# Editing a minibinder against a Streptomyces RelE/ParE family toxin

Target toxin: MSELYQVELEPEVTQWLDGLSDKHFGKVDDASGLLAELGPAMPMPLARPLRDGVWELRLVLGDIDARITYWIAPDRRIVFLTWFRKTQQHEEKQIARAVLARKQCEAEHGPADADFHRSASNGGMP

Starting binder: RKLGDRPLTNLERVLYILGPEPGEDLDPEEARELAASMTDEEIRRRFREEWPDVDEEFFEFLRR

This is the structural model for those sequences.
Amino acid sequence: MSELYQVELEPEVTQWLDGLSDKHFGKVDDASGLLAELGPAMPMPLARPLRDGVWELRLVLGDIDARITYWIAPDRRIVFLTWFRKTQQHEEKQIARAVLARKQCEAEHGPADADFHRSASNGGMP
Amino acid sequence: RKLGDRPLTNLERVLYILGPEPGEDLDPEEARELAASMTDEEIRRRFREEWPDVDEEFFEFLRR
Repeated sequence: MSELYQVELEPEVTQWLDGLSDKHFGKVDDASGLLAELGPAMPMPLARPLRDGVWELRLVLGDIDARITYWIAPDRRIVFLTWFRKTQQHEEKQIARAVLARKQCEAEHGPADADFHRSASNGGMP
Repeated sequence: RKLGDRPLTNLERVLYILGPEPGEDLDPEEARELAASMTDEEIRRRFREEWPDVDEEFFEFLRR
């Protein structure tokens, strides 16, 4: 509980976050922070297991009932895979997409993604 | 510590993240005000109405 999980983002999630208002980004930031604090201890209904090791994080962004799918990787890492707006009772296509994303991430996941995030620190130029 | 700038409690965070009802949104100060107004019975009813299978572990988390 005292150690934070490190949250990593697949490009789909990064792109989605870039389009959010400051208000909604703040909500996602708070939810991801709570998940980073708790990891696998994140309670329902905030987190729900889907299948094949994929979970969904639940949050409300105005009239959008949002889901961020994620996977808990080794070494206390949480990888945000996909996002979707819940609009149907059965979201099997979204679950399948997230499972595929995890499998691809797991096959190619490595220090390069983590190192890439750190080397993007060029934002300190100005 | 400024009142509006203190970290949210777990109950406040959950109300902020999940909203008070579908299609409704809160900002952090509204979440604080809502949390401060709720009794334990109201908290339990609110979450069990939407998620009937939520268990005691969740409510213990809210109190931390």

The site on this type II toxin-antitoxin system toxin combines a helical face (Lys23 to Leu38), a loop (Pro43 to Leu46) and a strand (Arg58 to Leu61) leading to Gly62. The binder's first helix lies against all three, its Asp25 loop meets the target's lysines, and its fourth helix covers the target loop.

All structures and binding changes here are a model's predictions, not experimental observations. Each mutant is compared with the working design, the best so far, and edits always refer to the binder.

## Mutant 1

Phe58→Arg makes no real difference to the calculation. In the fourth helix, phenylalanine rests on target Pro43, Met44 and Pro45, whereas arginine only grazes Met44. Binder Leu18 and Trp51 pick up contacts with the same loop, which may compensate. Phe58 stays.

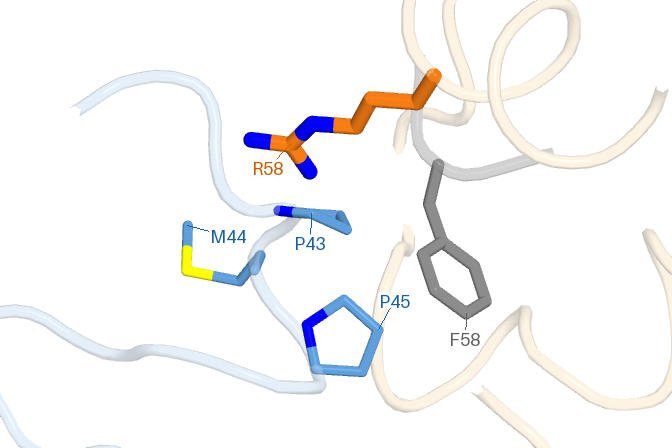
Phe58→Arg beside target Pro43, Met44 and Pro45, with the old side chain gray, the new one orange and target residues blue. In every panel, a dashed line is a polar contact in that particular model; some don't hold up in repeat predictions, and the text doesn't count them.

## Mutant 2

The calculation is indifferent to Val54→Thr. This loop valine brushes target Met44 and Pro45, and the similarly shaped threonine settles against Pro45. Target Leu46 meanwhile trades binder Ile17 for Phe58 as a partner, so the packing seems merely redistributed. The edit is dropped.

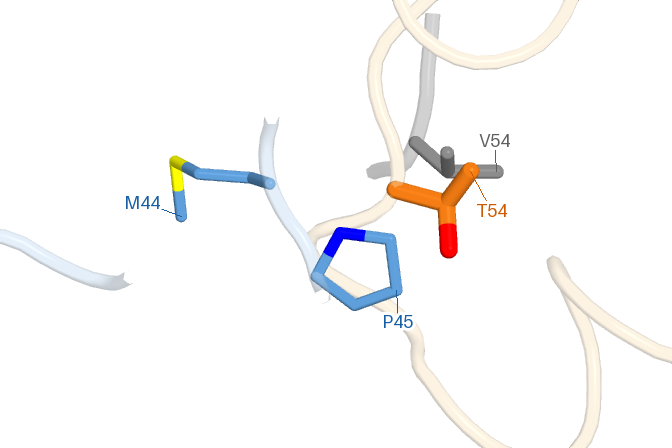
Val54→Thr with target Met44 and Pro45.

## Mutant 3

Phe58→Tyr is disfavored by the calculation. The ring keeps target Pro43 but loses Met44 and Pro45. Its added hydroxyl may sit poorly on this nonpolar patch, although lost contact alone cannot explain the result, since arginine gave up more at no cost. Phenylalanine is retained.

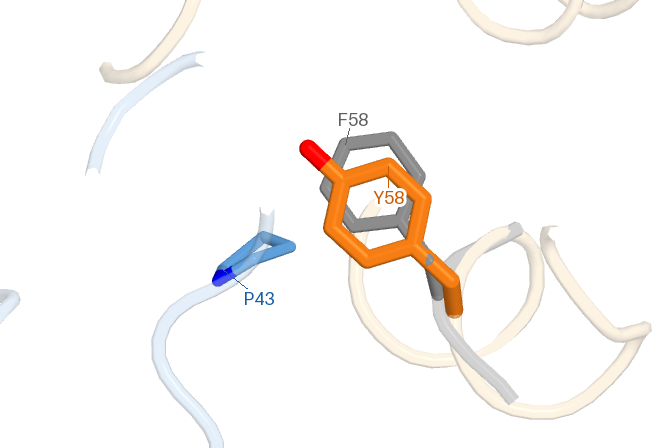
Phe58→Tyr with target Pro43, the old binder superimposed on the new pose.

## Mutant 4

Leu18→Gln/Phe58→Tyr is strongly disfavored, and the model cannot place the binder with confidence. Leu18, in the first helix, had packed against target Leu46 and Arg58. Since Tyr58 alone did less harm, a polar amide at position 18 probably adds to the damage, though it is not tested separately. Both edits are discarded.

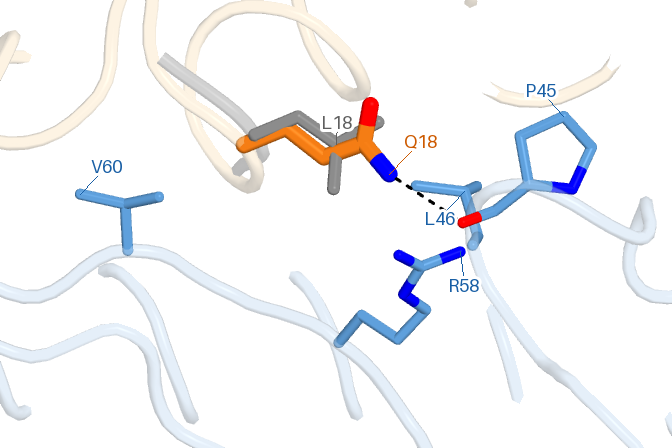
Leu18→Gln with target Pro45, Leu46, Arg58 and Val60.

## Mutant 5

With Gly23→Tyr, predicted binding is essentially unchanged. The loop glycine only skims target Gly62 and Asp63, and tyrosine finds no lasting partner, so the added bulk appears to go unused. Glycine remains.

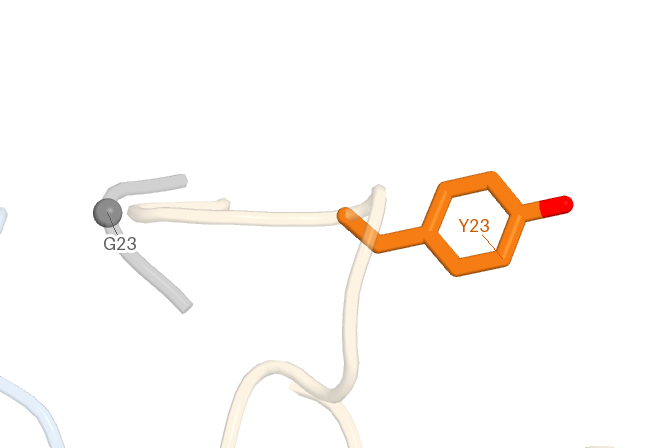
Gly23→Tyr, with the old binder superimposed on the new pose and no target residue near enough to draw.

## Mutant 6

The calculation strongly disfavors Ile17→Val/Phe61→Gln, which yields no reliable binding pose. Ile17, in the first helix, had nestled among target Ala31, Leu46 and Leu59, with a backbone hydrogen bond to Val60. Phe61, in the fourth, had covered target Leu34, Leu38 and Pro43. Shortening one and making the other polar plausibly weakens the hydrophobic center, but their shares cannot be separated. Neither is kept.

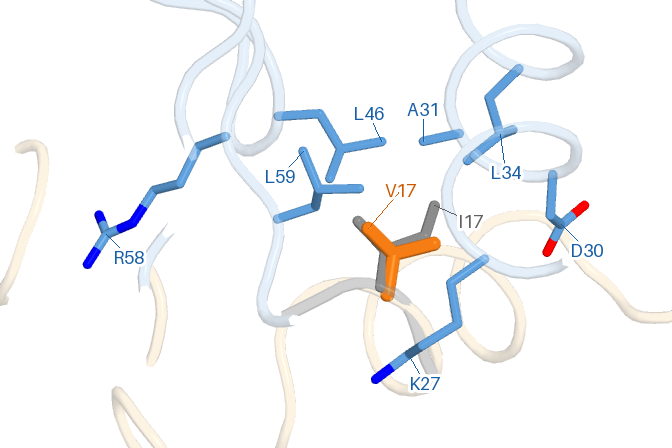
Ile17→Val with target Lys27, Asp30, Ala31, Leu34, Leu46, Arg58 and Leu59.

## Mutant 7

Arg13→Lys/Tyr16→Glu is neither favored nor disfavored. In the first helix, Arg13 packs against target Leu34 and forms a salt bridge with Glu37, while lysine just brushes Leu34. Glu16 still leans on target Lys27, but loses tyrosine's backbone hydrogen bond to it and brings negative charge close to Asp30. The contacts do not explain why these losses are tolerated. The working design stands.

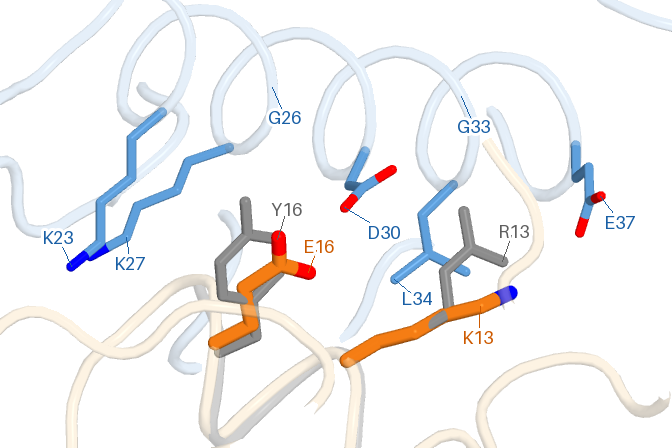
Arg13→Lys/Tyr16→Glu with target Lys23, Gly26, Lys27, Asp30, Gly33, Leu34 and Glu37.

## Mutant 8

Asp5→Glu leaves the prediction about where it was. Neither residue in this loop makes sustained contact with the target, and the charge is conserved. The edit is set aside.

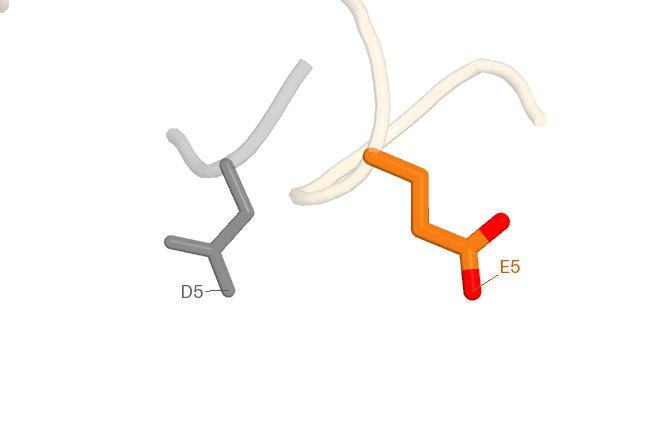
Asp5→Glu, with the old binder overlaid on the new pose and no target residue within drawing range.

## Mutant 9

For Glu24→Asn/Phe58→Trp, the calculation shows no preference. Loop residue Glu24 grazes target Val60 and Gly62, and asparagine only Gly62. Tryptophan keeps phenylalanine's contacts and also reaches target Leu46, which binder Ile17 releases. Binder Gly23 gains a backbone hydrogen bond to target Gly62, while Asp25 loses its packing there and its salt bridge to Lys23. Gains and losses may cancel, and neither edit is adopted.

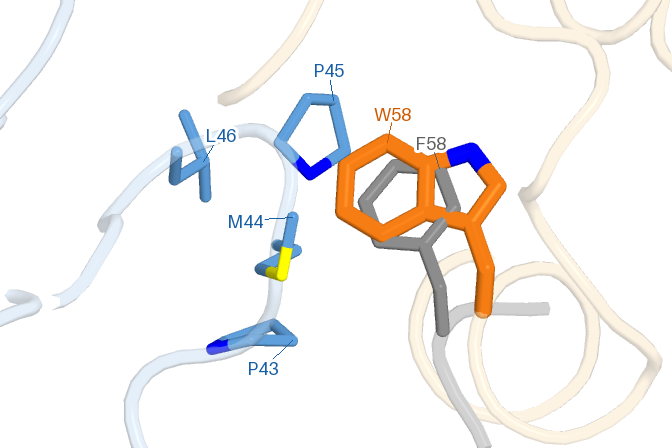
Phe58→Trp with target Pro43, Met44, Pro45 and Leu46.

## Mutant 10

Glu21→Pro is favored by the calculation and enters the working design. Neither side chain steadily touches the target, so contacts offer no explanation. Proline restricts the backbone and, between binder Pro20 and Pro22, might stiffen the loop leading to Asp25. Removing a negative charge could also matter.

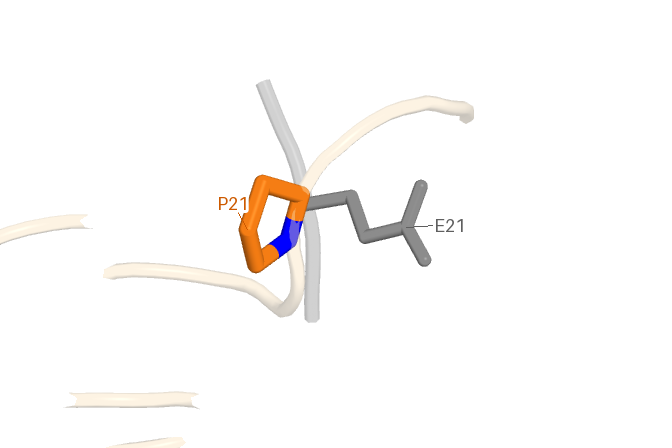
Glu21→Pro, with no target residue close enough to show.

## Mutant 11

The calculation favors Glu50→Arg/Asp55→Pro, and both edits are carried forward. Position 50, in the third helix, has no stable target contact before or after. In the following loop, Pro55 packs against target Met44, which aspartate did not engage. Binder Arg13 adds a hydrogen bond to the backbone of target Asp30, and Leu18 takes up target Pro45 as Val54 leaves it. A nonpolar ring suits methionine, but the gain could come from either edit.

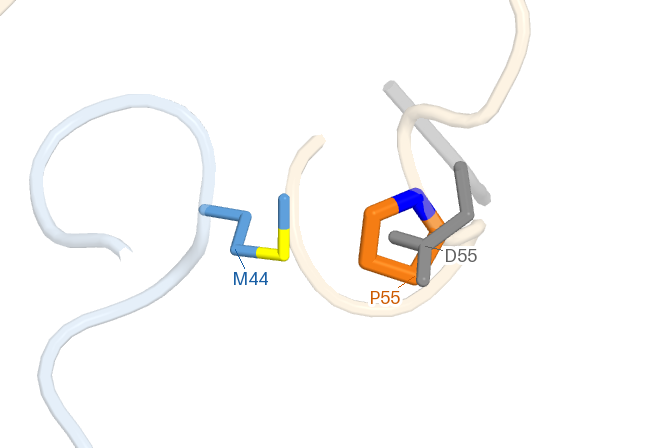
Asp55→Pro with target Met44.

## Mutant 12

Asp25→Leu comes out level with the working design. The loop aspartate forms salt bridges with target Lys23 and Lys27 and hydrogen bonds with His24 and the Gly62 backbone. Leucine makes only a backbone hydrogen bond to Lys27. However, binder Glu24 takes over the interactions with His24, Lys27 and Gly62, suggesting that a neighboring acid can serve this basic patch. Asp25 is kept.

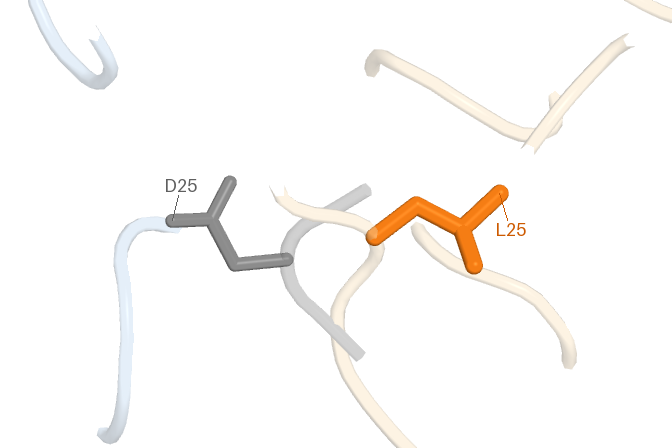
Asp25→Leu, with the old binder laid over the new pose and no target residue near enough to draw.

## Mutant 13

Phe61→Leu is neutral in the calculation. The smaller side chain holds target Leu38 and Pro43 but no longer reaches Leu34, and nearby packing reshuffles, with binder Phe58 replacing Ile17 on target Leu46. An aliphatic hydrophobe seems sufficient here, though Phe61 stays.

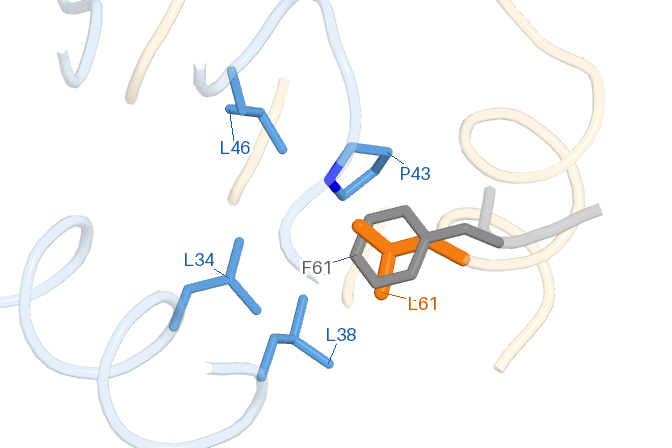
Phe61→Leu with target Leu34, Leu38, Pro43 and Leu46.

## Mutant 14

Little changes in predicted binding with Pro55→Val. Valine has only a glancing contact with target Met44, but binder Asp53 now packs there and Trp51 meets target Arg58, perhaps making up the difference. Proline appears replaceable, but remains in the working design.

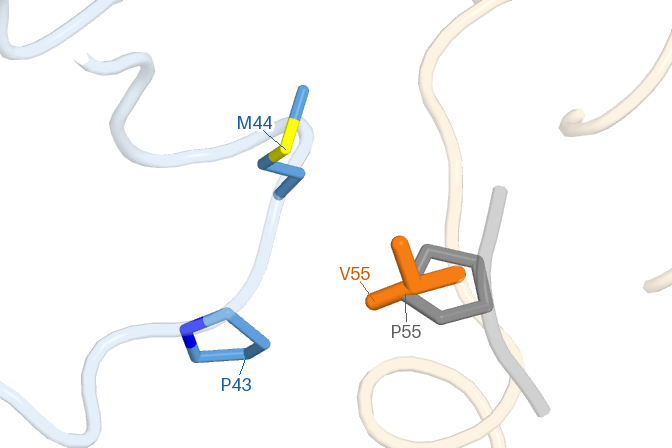
Pro55→Val with target Pro43 and Met44.

## Mutant 15

Arg13→Lys, this time alone, is again neither favored nor disfavored. Lysine loses the salt bridge to target Glu37, the hydrogen bond to the Asp30 backbone and most of the packing on Leu34. These interactions apparently contribute little, or the retained positive charge suffices. Arginine stays.

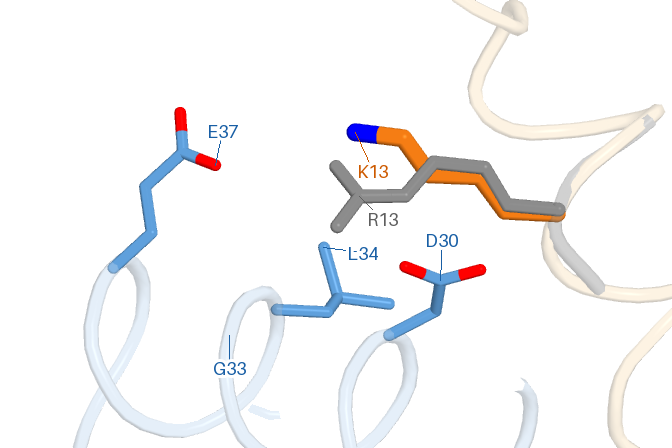
Arg13→Lys with target Asp30, Gly33, Leu34 and Glu37.

## Mutant 16

Leu34→Lys, in the binder's second helix, is favored by the calculation and is kept. Neither residue makes persistent target contact. Elsewhere, binder Arg50 now forms a salt bridge with target Asp65, while also approaching the like-charged Arg67. The benefit may be indirect, through a small shift in pose or a less negative binder.

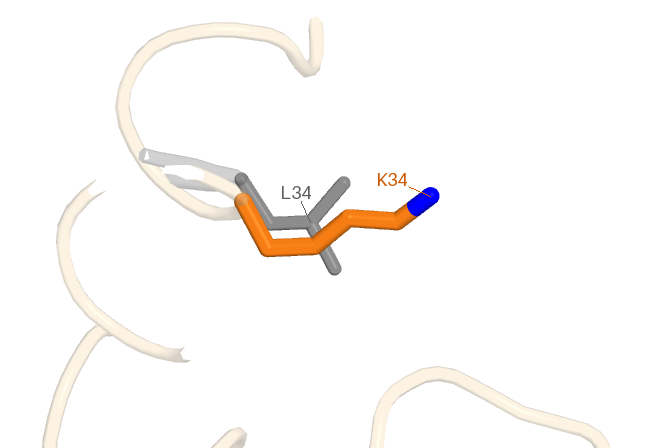
Leu34→Lys, with no target residue close enough to show.

## Mutant 17

Phe58→Ala is strongly disfavored by the calculation. Alanine still touches target Met44 but loses Pro43 and Pro45. Binder Phe47 picks up Pro45, yet Phe61 slips off target Leu34 and Tyr16 loses its hydrogen bond to the Lys27 backbone. Given the earlier tolerance of arginine and tryptophan, a methyl group is probably too small to support this side of the interface. The edit is rejected.

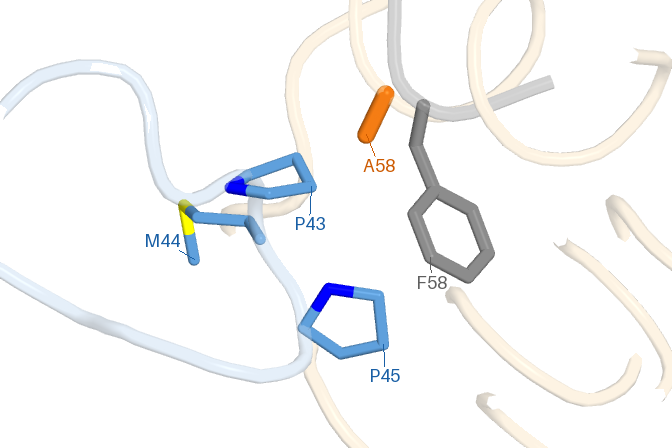
Phe58→Ala with target Pro43, Met44 and Pro45.

## The resulting design

The best design carries Glu21→Pro/Leu34→Lys/Glu50→Arg/Asp55→Pro. The calculation favors it over the start by a large margin and models its interface with confidence.

Final binder: RKLGDRPLTNLERVLYILGPPPGEDLDPEEAREKAASMTDEEIRRRFRERWPDVPEEFFEFLRR

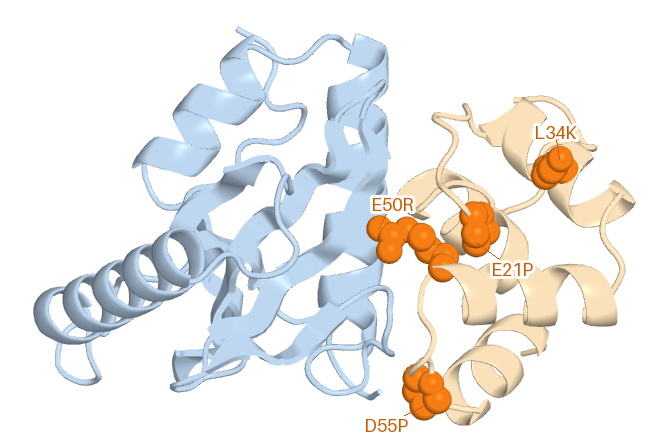
The whole final complex, with the target pale blue, the binder pale orange and side chains that differ from the start as orange spheres.

## What this target wants

The predictions favor a hydrophobic center: binder Ile17 and Leu18 against target Leu46 and the adjoining strand, Phe58 on the Pro43–Pro45 loop, and phenylalanine or leucine at position 61 against target Leu38 and Pro43. Position 58 appears to need a large side chain, though size is no guarantee. Phenylalanine, arginine and tryptophan (tested with a second edit) fare alike, while tyrosine and especially alanine are best avoided. So is glutamine at 18 or 61, and valine at 17, although each was seen only in a paired edit.

The polar rim is more forgiving in the model. An acid at binder position 24 or 25 complements the target's His24 and Lys27, and position 13 accepts arginine or lysine.

The predicted gains come from outside the original contacts: proline at 21, lysine at 34, and arginine at 50 together with proline at 55. These ultimately place Arg50 beside target Asp65 and Pro55 on Met44. Each favored step also makes the binder less negative, a possible common cause that these mutants do not isolate.